# Mutating a nanobody against a Pseudoxanthomonas helix-turn-helix protein

The target, a helix-turn-helix protein from Pseudoxanthomonas: MKATMAIRIRRARVGASLTQTQLADQLDVHRSAVPQWEREPGGTHPSVGHLSQIAVATKVAFEWLATGRGAEHAPAQPAHDARVYAANELEAGCLDALRRVPARKQTVICKLLDELTRKR

The starting nanobody (VHH), numbered sequentially along its chain: DVQLVESGGGLVQPGGSLRLSCAYSGSISSIRIMDWYRQAPGKERELVAGIEFGASPPADSTNYADSVKGRFTISRDSAKNTVYLQMNSLKPEDTAVYYCNAFVYRRGRSYDYWGQGTQVTVSS

Predicted complex (target, then binder):
Amino acid sequence: MKATMAIRIRRARVGASLTQTQLADQLDVHRSAVPQWEREPGGTHPSVGHLSQIAVATKVAFEWLATGRGAEHAPAQPAHDARVYAANELEAGCLDALRRVPARKQTVICKLLDELTRKR
Amino acid sequence: DVQLVESGGGLVQPGGSLRLSCAYSGSISSIRIMDWYRQAPGKERELVAGIEFGASPPADSTNYADSVKGRFTISRDSAKNTVYLQMNSLKPEDTAVYYCNAFVYRRGRSYDYWGQGTQVTVSS
């Protein structure tokens, strides 16, 4: 199923529990802008800057929002935040082991770790 | 999981009307959007109408493809857990399989659920 940018914007906004007006307010744009971005067909596309702001406000991946490729909510790597570098021998060993795992299985392992931490 | 069951399709003459129903069940409290799509033979599936659930039906927000505006109306009955597509002034180009879709959000997780589809044929 082909999902257009307008559909992805709408889904990201609703997923973040925002109304069109609330999203417009967060981006400091006129409230009519978001309905135009979500119009299918015949709407307007947000600027790259606004698309980036939408991704931040709705906590979705920019590449998915902009192109439809990749996961909607996946960070690129578990180590991209404050944990970019291993802090100790245990973490270094875990990283080493993870690097030897095929990429699709790495994704499964990262999902399990995310569930165990339940930061949300 | 969400289960969707479409009904109400059939054969109708041009200018006629049909009402499609999509009954939803299961883990329904997380449904935020329900859409109707259609797919004509040899064509890609296209969005026809959508409804964003508000706190109650009067607060719902609807949208329509340009090709069906003024002829089709999407609505829901929350007591019956059913979304409807009222199709009036039907044309041969409305002939397609119509699919109900539920888009569910839960804190960074999204899921699509699809019905099996119901055939609508507009023919003399």

All structures and binding outcomes here are computed predictions, not measurements.

## Trial 1: R32S

With the starting design as the reference, rate R32S in the binder's CDR1: does it help, hurt or make no difference?

Prediction: It hurts. Serine replaces a long, positively charged side chain with a short, neutral one. Neither design is placed reliably on the target, so the decline cannot be traced to a lost contact. R32 stays.

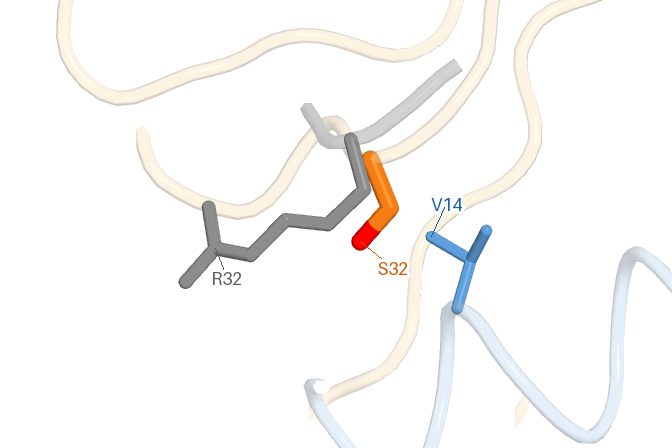
R32S beside target V14, with the old side chain in gray, the new one in orange and the target in blue. Dashes in these pictures mark polar contacts in a single prediction; the text follows the consensus of the predictions, so the two can differ.

## Trial 2: E52T

True or false: compared with the reference, E52T in CDR2 changes binding very little.

Prediction: False; modelled binding deteriorates. Threonine removes the negative charge and branches close to the backbone. Either change could matter, but the binding geometry is too uncertain in both designs to tell. The mutation is dropped.

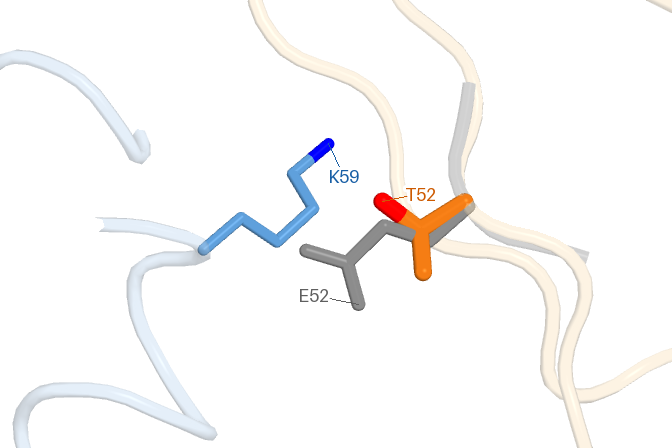
E52T with target K59, the old binder overlaid on the new pose.

## Trial 3: F103D

What does F103D in CDR3 do to binding?

Prediction: It weakens computed binding. An aromatic ring gives way to a small carboxylate that is costly to bury. Losing nonpolar surface may be the problem, although neither model is dependable enough to show it. The reference is unchanged.

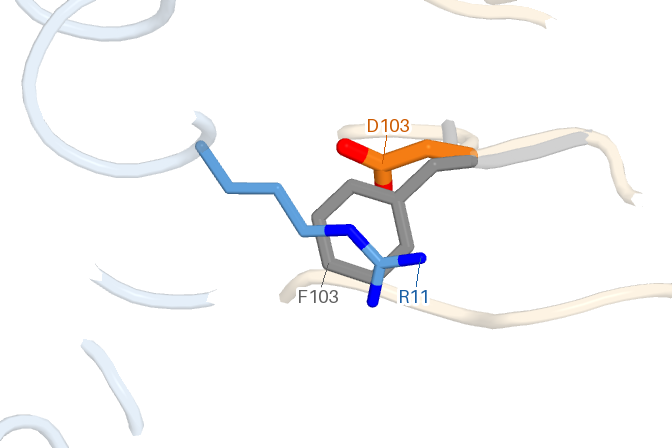
F103D with target R11, the old binder overlaid on the new pose.

## Trial 4: D35Y

Suppose D35Y is introduced into CDR1. What happens to binding?

Prediction: It probably weakens. Tyrosine adds bulk and removes a negative charge. With no trustworthy placement before or after, contacts cannot separate these effects. The starting design remains the reference.

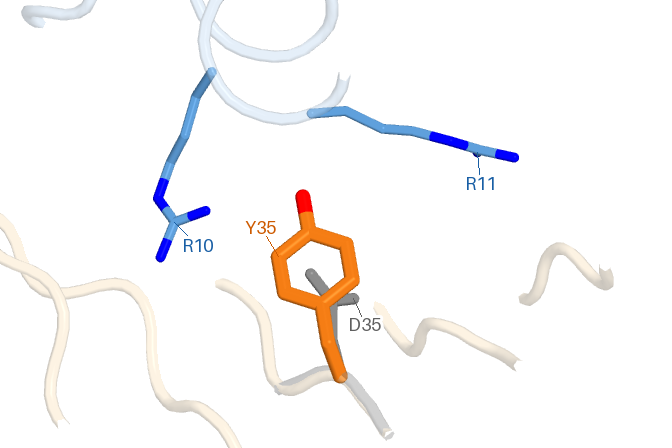
D35Y with target R10 and R11, the old binder overlaid on the new pose.

## Trial 5: E52D

Rate E52D in CDR2: helpful, harmful or neutral?

Prediction: Helpful. The binder, previously unsettled, now takes a well-defined position. Its D52 forms salt bridges with target R10 and R13 and rests against V14, all on a target helix.

Aspartate keeps the charge of glutamate but is one methylene shorter. Since neutral threonine fares worse than glutamate, the likely preference is for a negative charge held close to the backbone, where it can meet these arginines. E52D is carried forward.

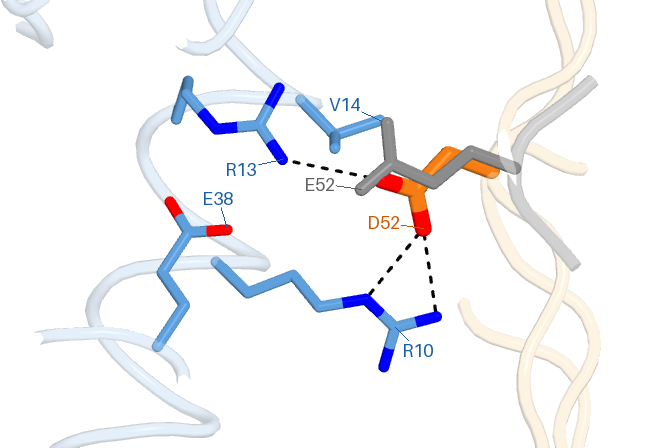
E52D with target R10, R13, V14 and E38.

## Trial 6: F103R

True or false: F103R in CDR3 leaves binding close to that of the reference.

Prediction: False; expected binding deteriorates sharply. In the reference, binder F103 lies against target R11, whereas the variant has no clear docking arrangement. An aromatic face suits an arginine neighbor, and another positive charge plausibly repels it. F103 stays.

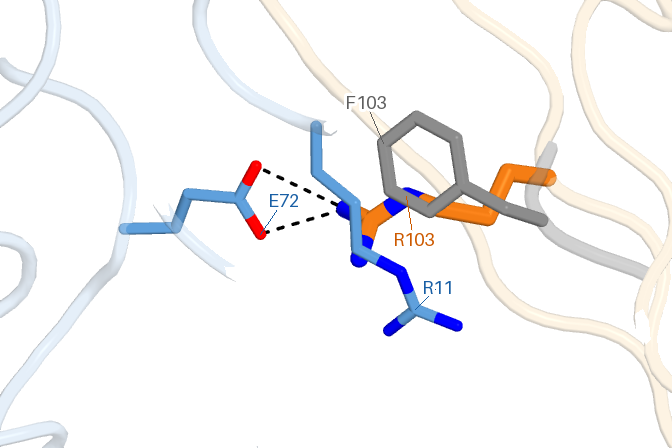
F103R with target R11 and E72.

## Trial 7: S110T

What does S110T in CDR3 do to binding?

Prediction: It greatly weakens modelled binding. Binder S110 hydrogen bonds to E72 in a target loop, and with threonine the binder's placement becomes uncertain. The hydroxyl survives this mutation, so the added methyl group may crowd the site or alter the shape of CDR3. The reference keeps serine.

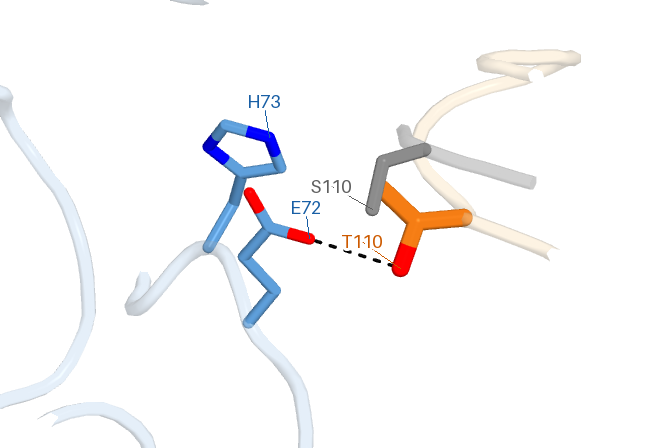
S110T with target E72 and H73.

## Trial 8: D52Q

Suppose the binder receives D52Q in CDR2. How does binding respond?

Prediction: It probably weakens. The reference's D52 pairs with target R10 and R13 and touches V14, while the glutamine variant cannot be positioned reliably. Glutamine is longer and cannot form salt bridges. Together with the glutamate and threonine results, this suggests that both length and charge matter. D52 stays.

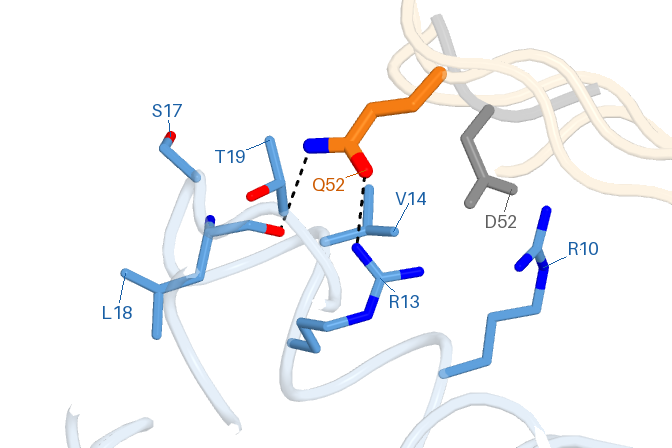
D52Q with target R10, R13, V14, S17, L18 and T19.

## Trial 9: F103W

Rate F103W in CDR3: does it help, hurt or make no difference?

Prediction: It helps greatly. Tryptophan keeps the contact with target R11 and also reaches target G15. Elsewhere, binder R32 gains hydrogen bonds to target S17 and the backbone of target V14, and binder W114 settles against target M1.

Glycine has no side chain, so it leaves room for a broad ring to approach the helix. Better coverage of this patch probably explains the gain, consistent with the poor showing of aspartate and arginine here. F103W joins E52D in the reference.

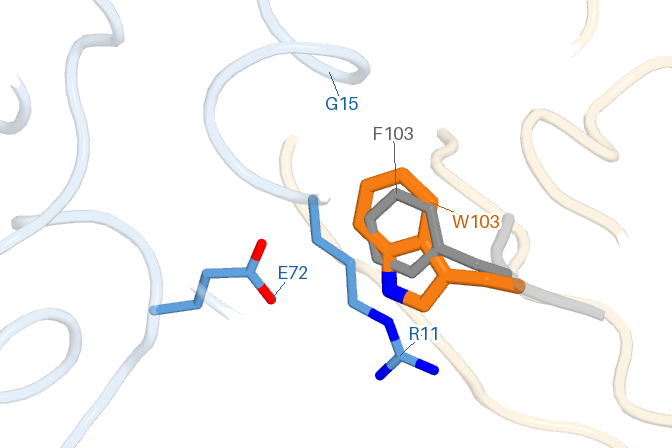
F103W with target R11, G15 and E72.

## Trial 10: Y105L

True or false: compared with the reference, Y105L in CDR3 hardly changes binding.

Prediction: False; computed binding improves. The residue changes partners: tyrosine leans on H73 in a target loop, while leucine sits against G15 in the target helix. A compact nonpolar side chain may fit better on the patch that binder W103 already touches. The reference now carries E52D, F103W and Y105L.

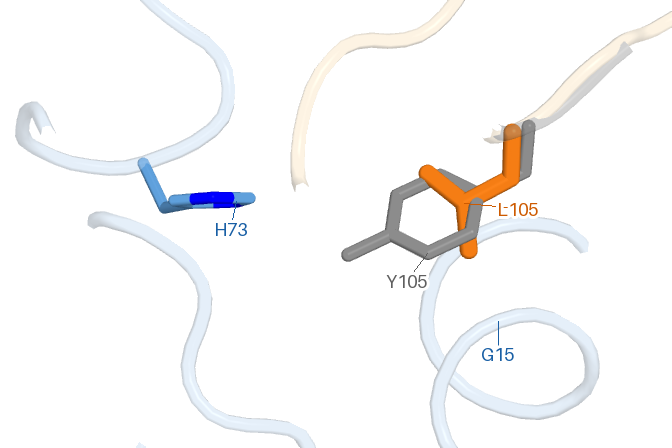
Y105L with target G15 and H73.

## Trial 11: M34A

What does M34A in CDR1 do to binding?

Prediction: Nothing notable; modelled binding holds steady. Binder M34 has no consistent contact with the target, and alanine only grazes target R10. The methionine side chain therefore seems to contribute little to the interface. With no clear gain, the reference keeps M34.

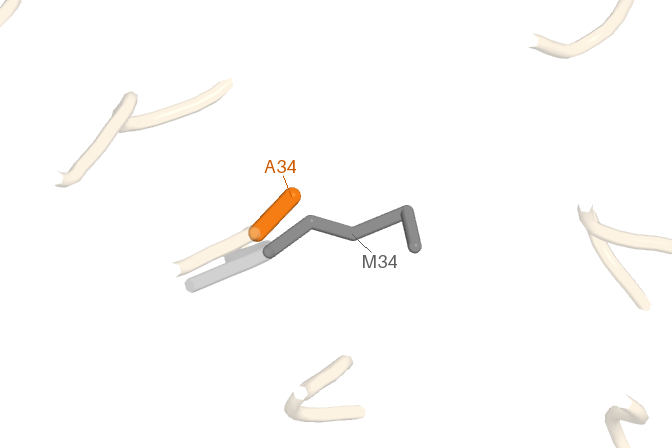
M34A, with no target residue near enough to be drawn.

## Trial 12: S110R

Suppose S110R is introduced into CDR3. What happens to binding?

Prediction: It probably weakens a great deal. In place of serine's hydrogen bond to target E72, arginine makes a salt bridge with E72, hydrogen bonds to target H73 and presses against both.

These contacts look favorable and do not explain the result. Fitting in so large a side chain may carry a cost that outweighs them. The mutation is dropped.

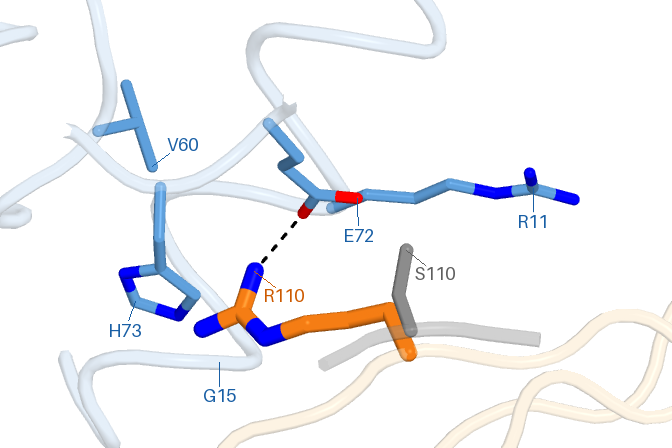
S110R with target R11, G15, V60, E72 and H73.

## Trial 13: R32K

Rate R32K in CDR1: helpful, harmful or neutral?

Prediction: Neutral. In the current reference, binder R32 rests on target V14, which lysine only brushes. Both side chains are long and positively charged, which may be why lysine is tolerated while serine sets back the starting design. R32 is retained.

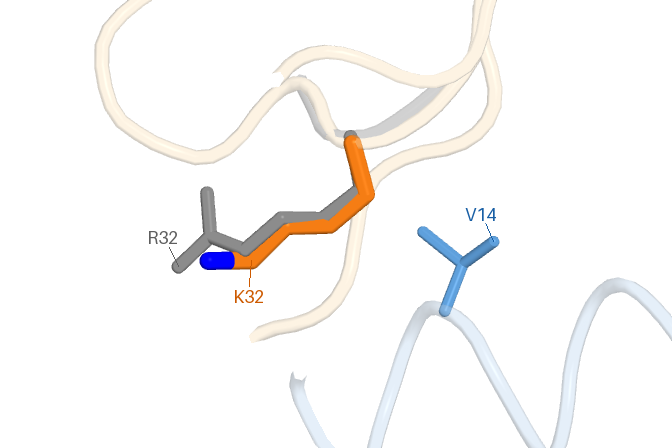
R32K with target V14.

## Trial 14: S110D

True or false: S110D in CDR3 makes little difference to binding relative to the reference.

Prediction: False; expected binding deteriorates severely. Serine donates a hydrogen bond to target E72, whereas the aspartate variant finds no convincing position on the target.

Repulsion between the carboxylates could contribute, but charge alone cannot account for threonine and arginine also faring badly. The simplest inference is that the site needs serine's small size and particular hydroxyl geometry. S110 stays.

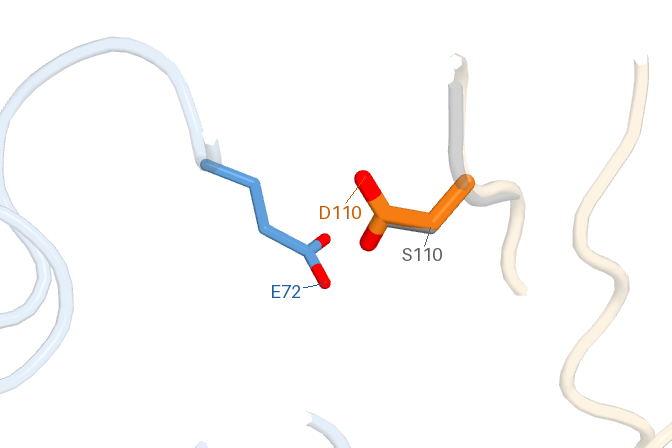
S110D with target E72, the variant overlaid on the earlier design's pose.

## Trial 15: D112S

What does D112S in CDR3 do to binding?

Prediction: It sharply weakens computed binding. Binder D112 forms a salt bridge with target R11, and with serine the complex is no longer well defined. The acid may both offset the charge of R11 and hold it in place against binder W103. The reference keeps D112.

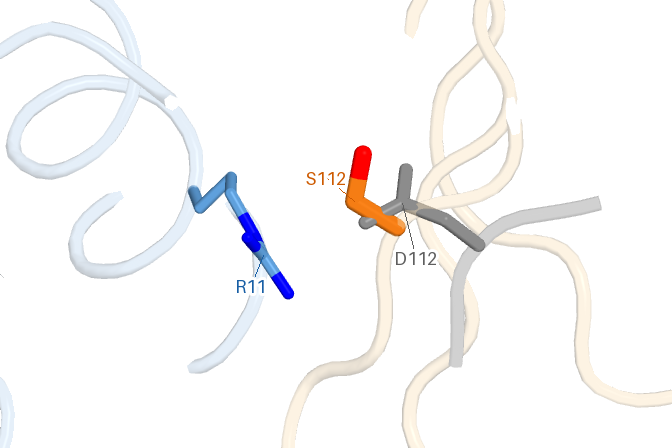
D112S with target R11.

## Trial 16: W103F

Suppose W103F restores the original CDR3 residue, now alongside L105. What happens to binding?

Prediction: It probably becomes much weaker. Phenylalanine still lies against target R11 but loses tryptophan's contact with target G15. This mirrors trial 9 and suggests that binder L105 cannot make up for the smaller ring. W103 stays.

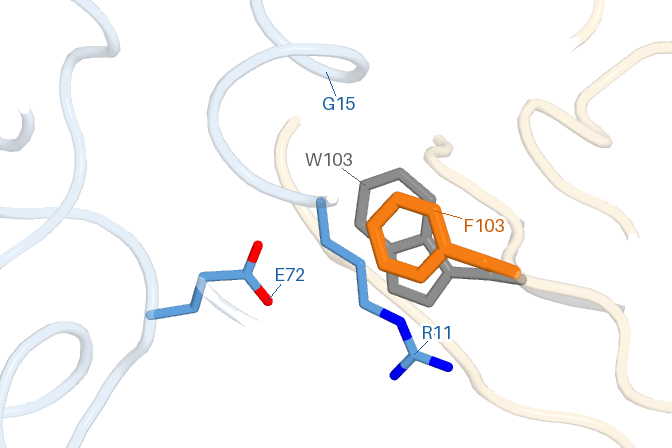
W103F with target R11, G15 and E72.

## Trial 17: D112Q

Rate D112Q in CDR3: does it help, hurt or make no difference?

Prediction: It hurts badly. Glutamine cannot reproduce the salt bridge from binder D112 to target R11, and the variant's placement is unreliable. Short and long neutral polar replacements both do poorly, which points to the lost charge as the likely cause. The reference is unchanged.

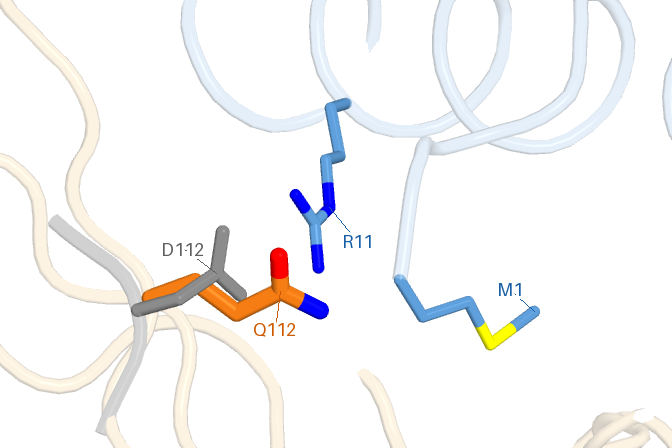
D112Q with target M1 and R11, the variant overlaid on the earlier design's pose.

## The design with E52D, F103W and Y105L

The best design overall emerges from trial 10. It is predicted to bind far better than the starting nanobody, and its interface is modelled with confidence.

Its sequence: DVQLVESGGGLVQPGGSLRLSCAYSGSISSIRIMDWYRQAPGKERELVAGIDFGASPPADSTNYADSVKGRFTISRDSAKNTVYLQMNSLKPEDTAVYYCNAWVLRRGRSYDYWGQGTQVTVSS

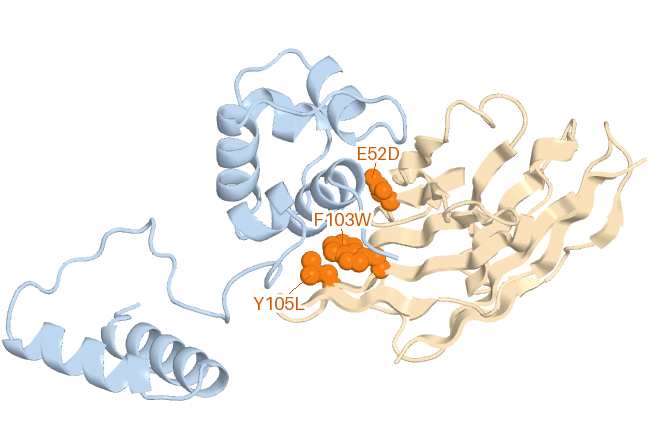
The whole final complex, with the target in pale blue, the binder in pale orange and the side chains changed by E52D, F103W and Y105L as orange spheres.

## What this target wants from a binder

The predictions favor acidic residues facing the target's arginine-rich helix. Binder D52 pairs with target R10 and R13, binder D35 with target R10, and binder D112 with target R11. At binder position 52, aspartate does better than even glutamate.

They also favor nonpolar cover for that helix, with a broad tryptophan at binder position 103 over target R11 and G15, and a leucine at 105 against the same glycine. Binder I33, which is never varied, lies along target R10, R11 and V14. Binder position 32, next to target V14, accepts arginine or lysine, and position 34 tolerates alanine.

At the nearby target loop, the preference is for serine at binder position 110, bonded to target E72, while the backbone of binder G108 hydrogen bonds to target H73. The binder's framework adds contacts whose importance is untested: Y37 and R45 against target M1, L47 against target E40, and D66 in a salt bridge with target R39.

The predictions argue against neutral replacements for the binder's acids at 52 and 112, a smaller ring or a charge at 103, and threonine, arginine or aspartate at 110. Serine at 32 and tyrosine at 35 are also disfavored, although both are tried only in the starting design, whose position on the target is uncertain.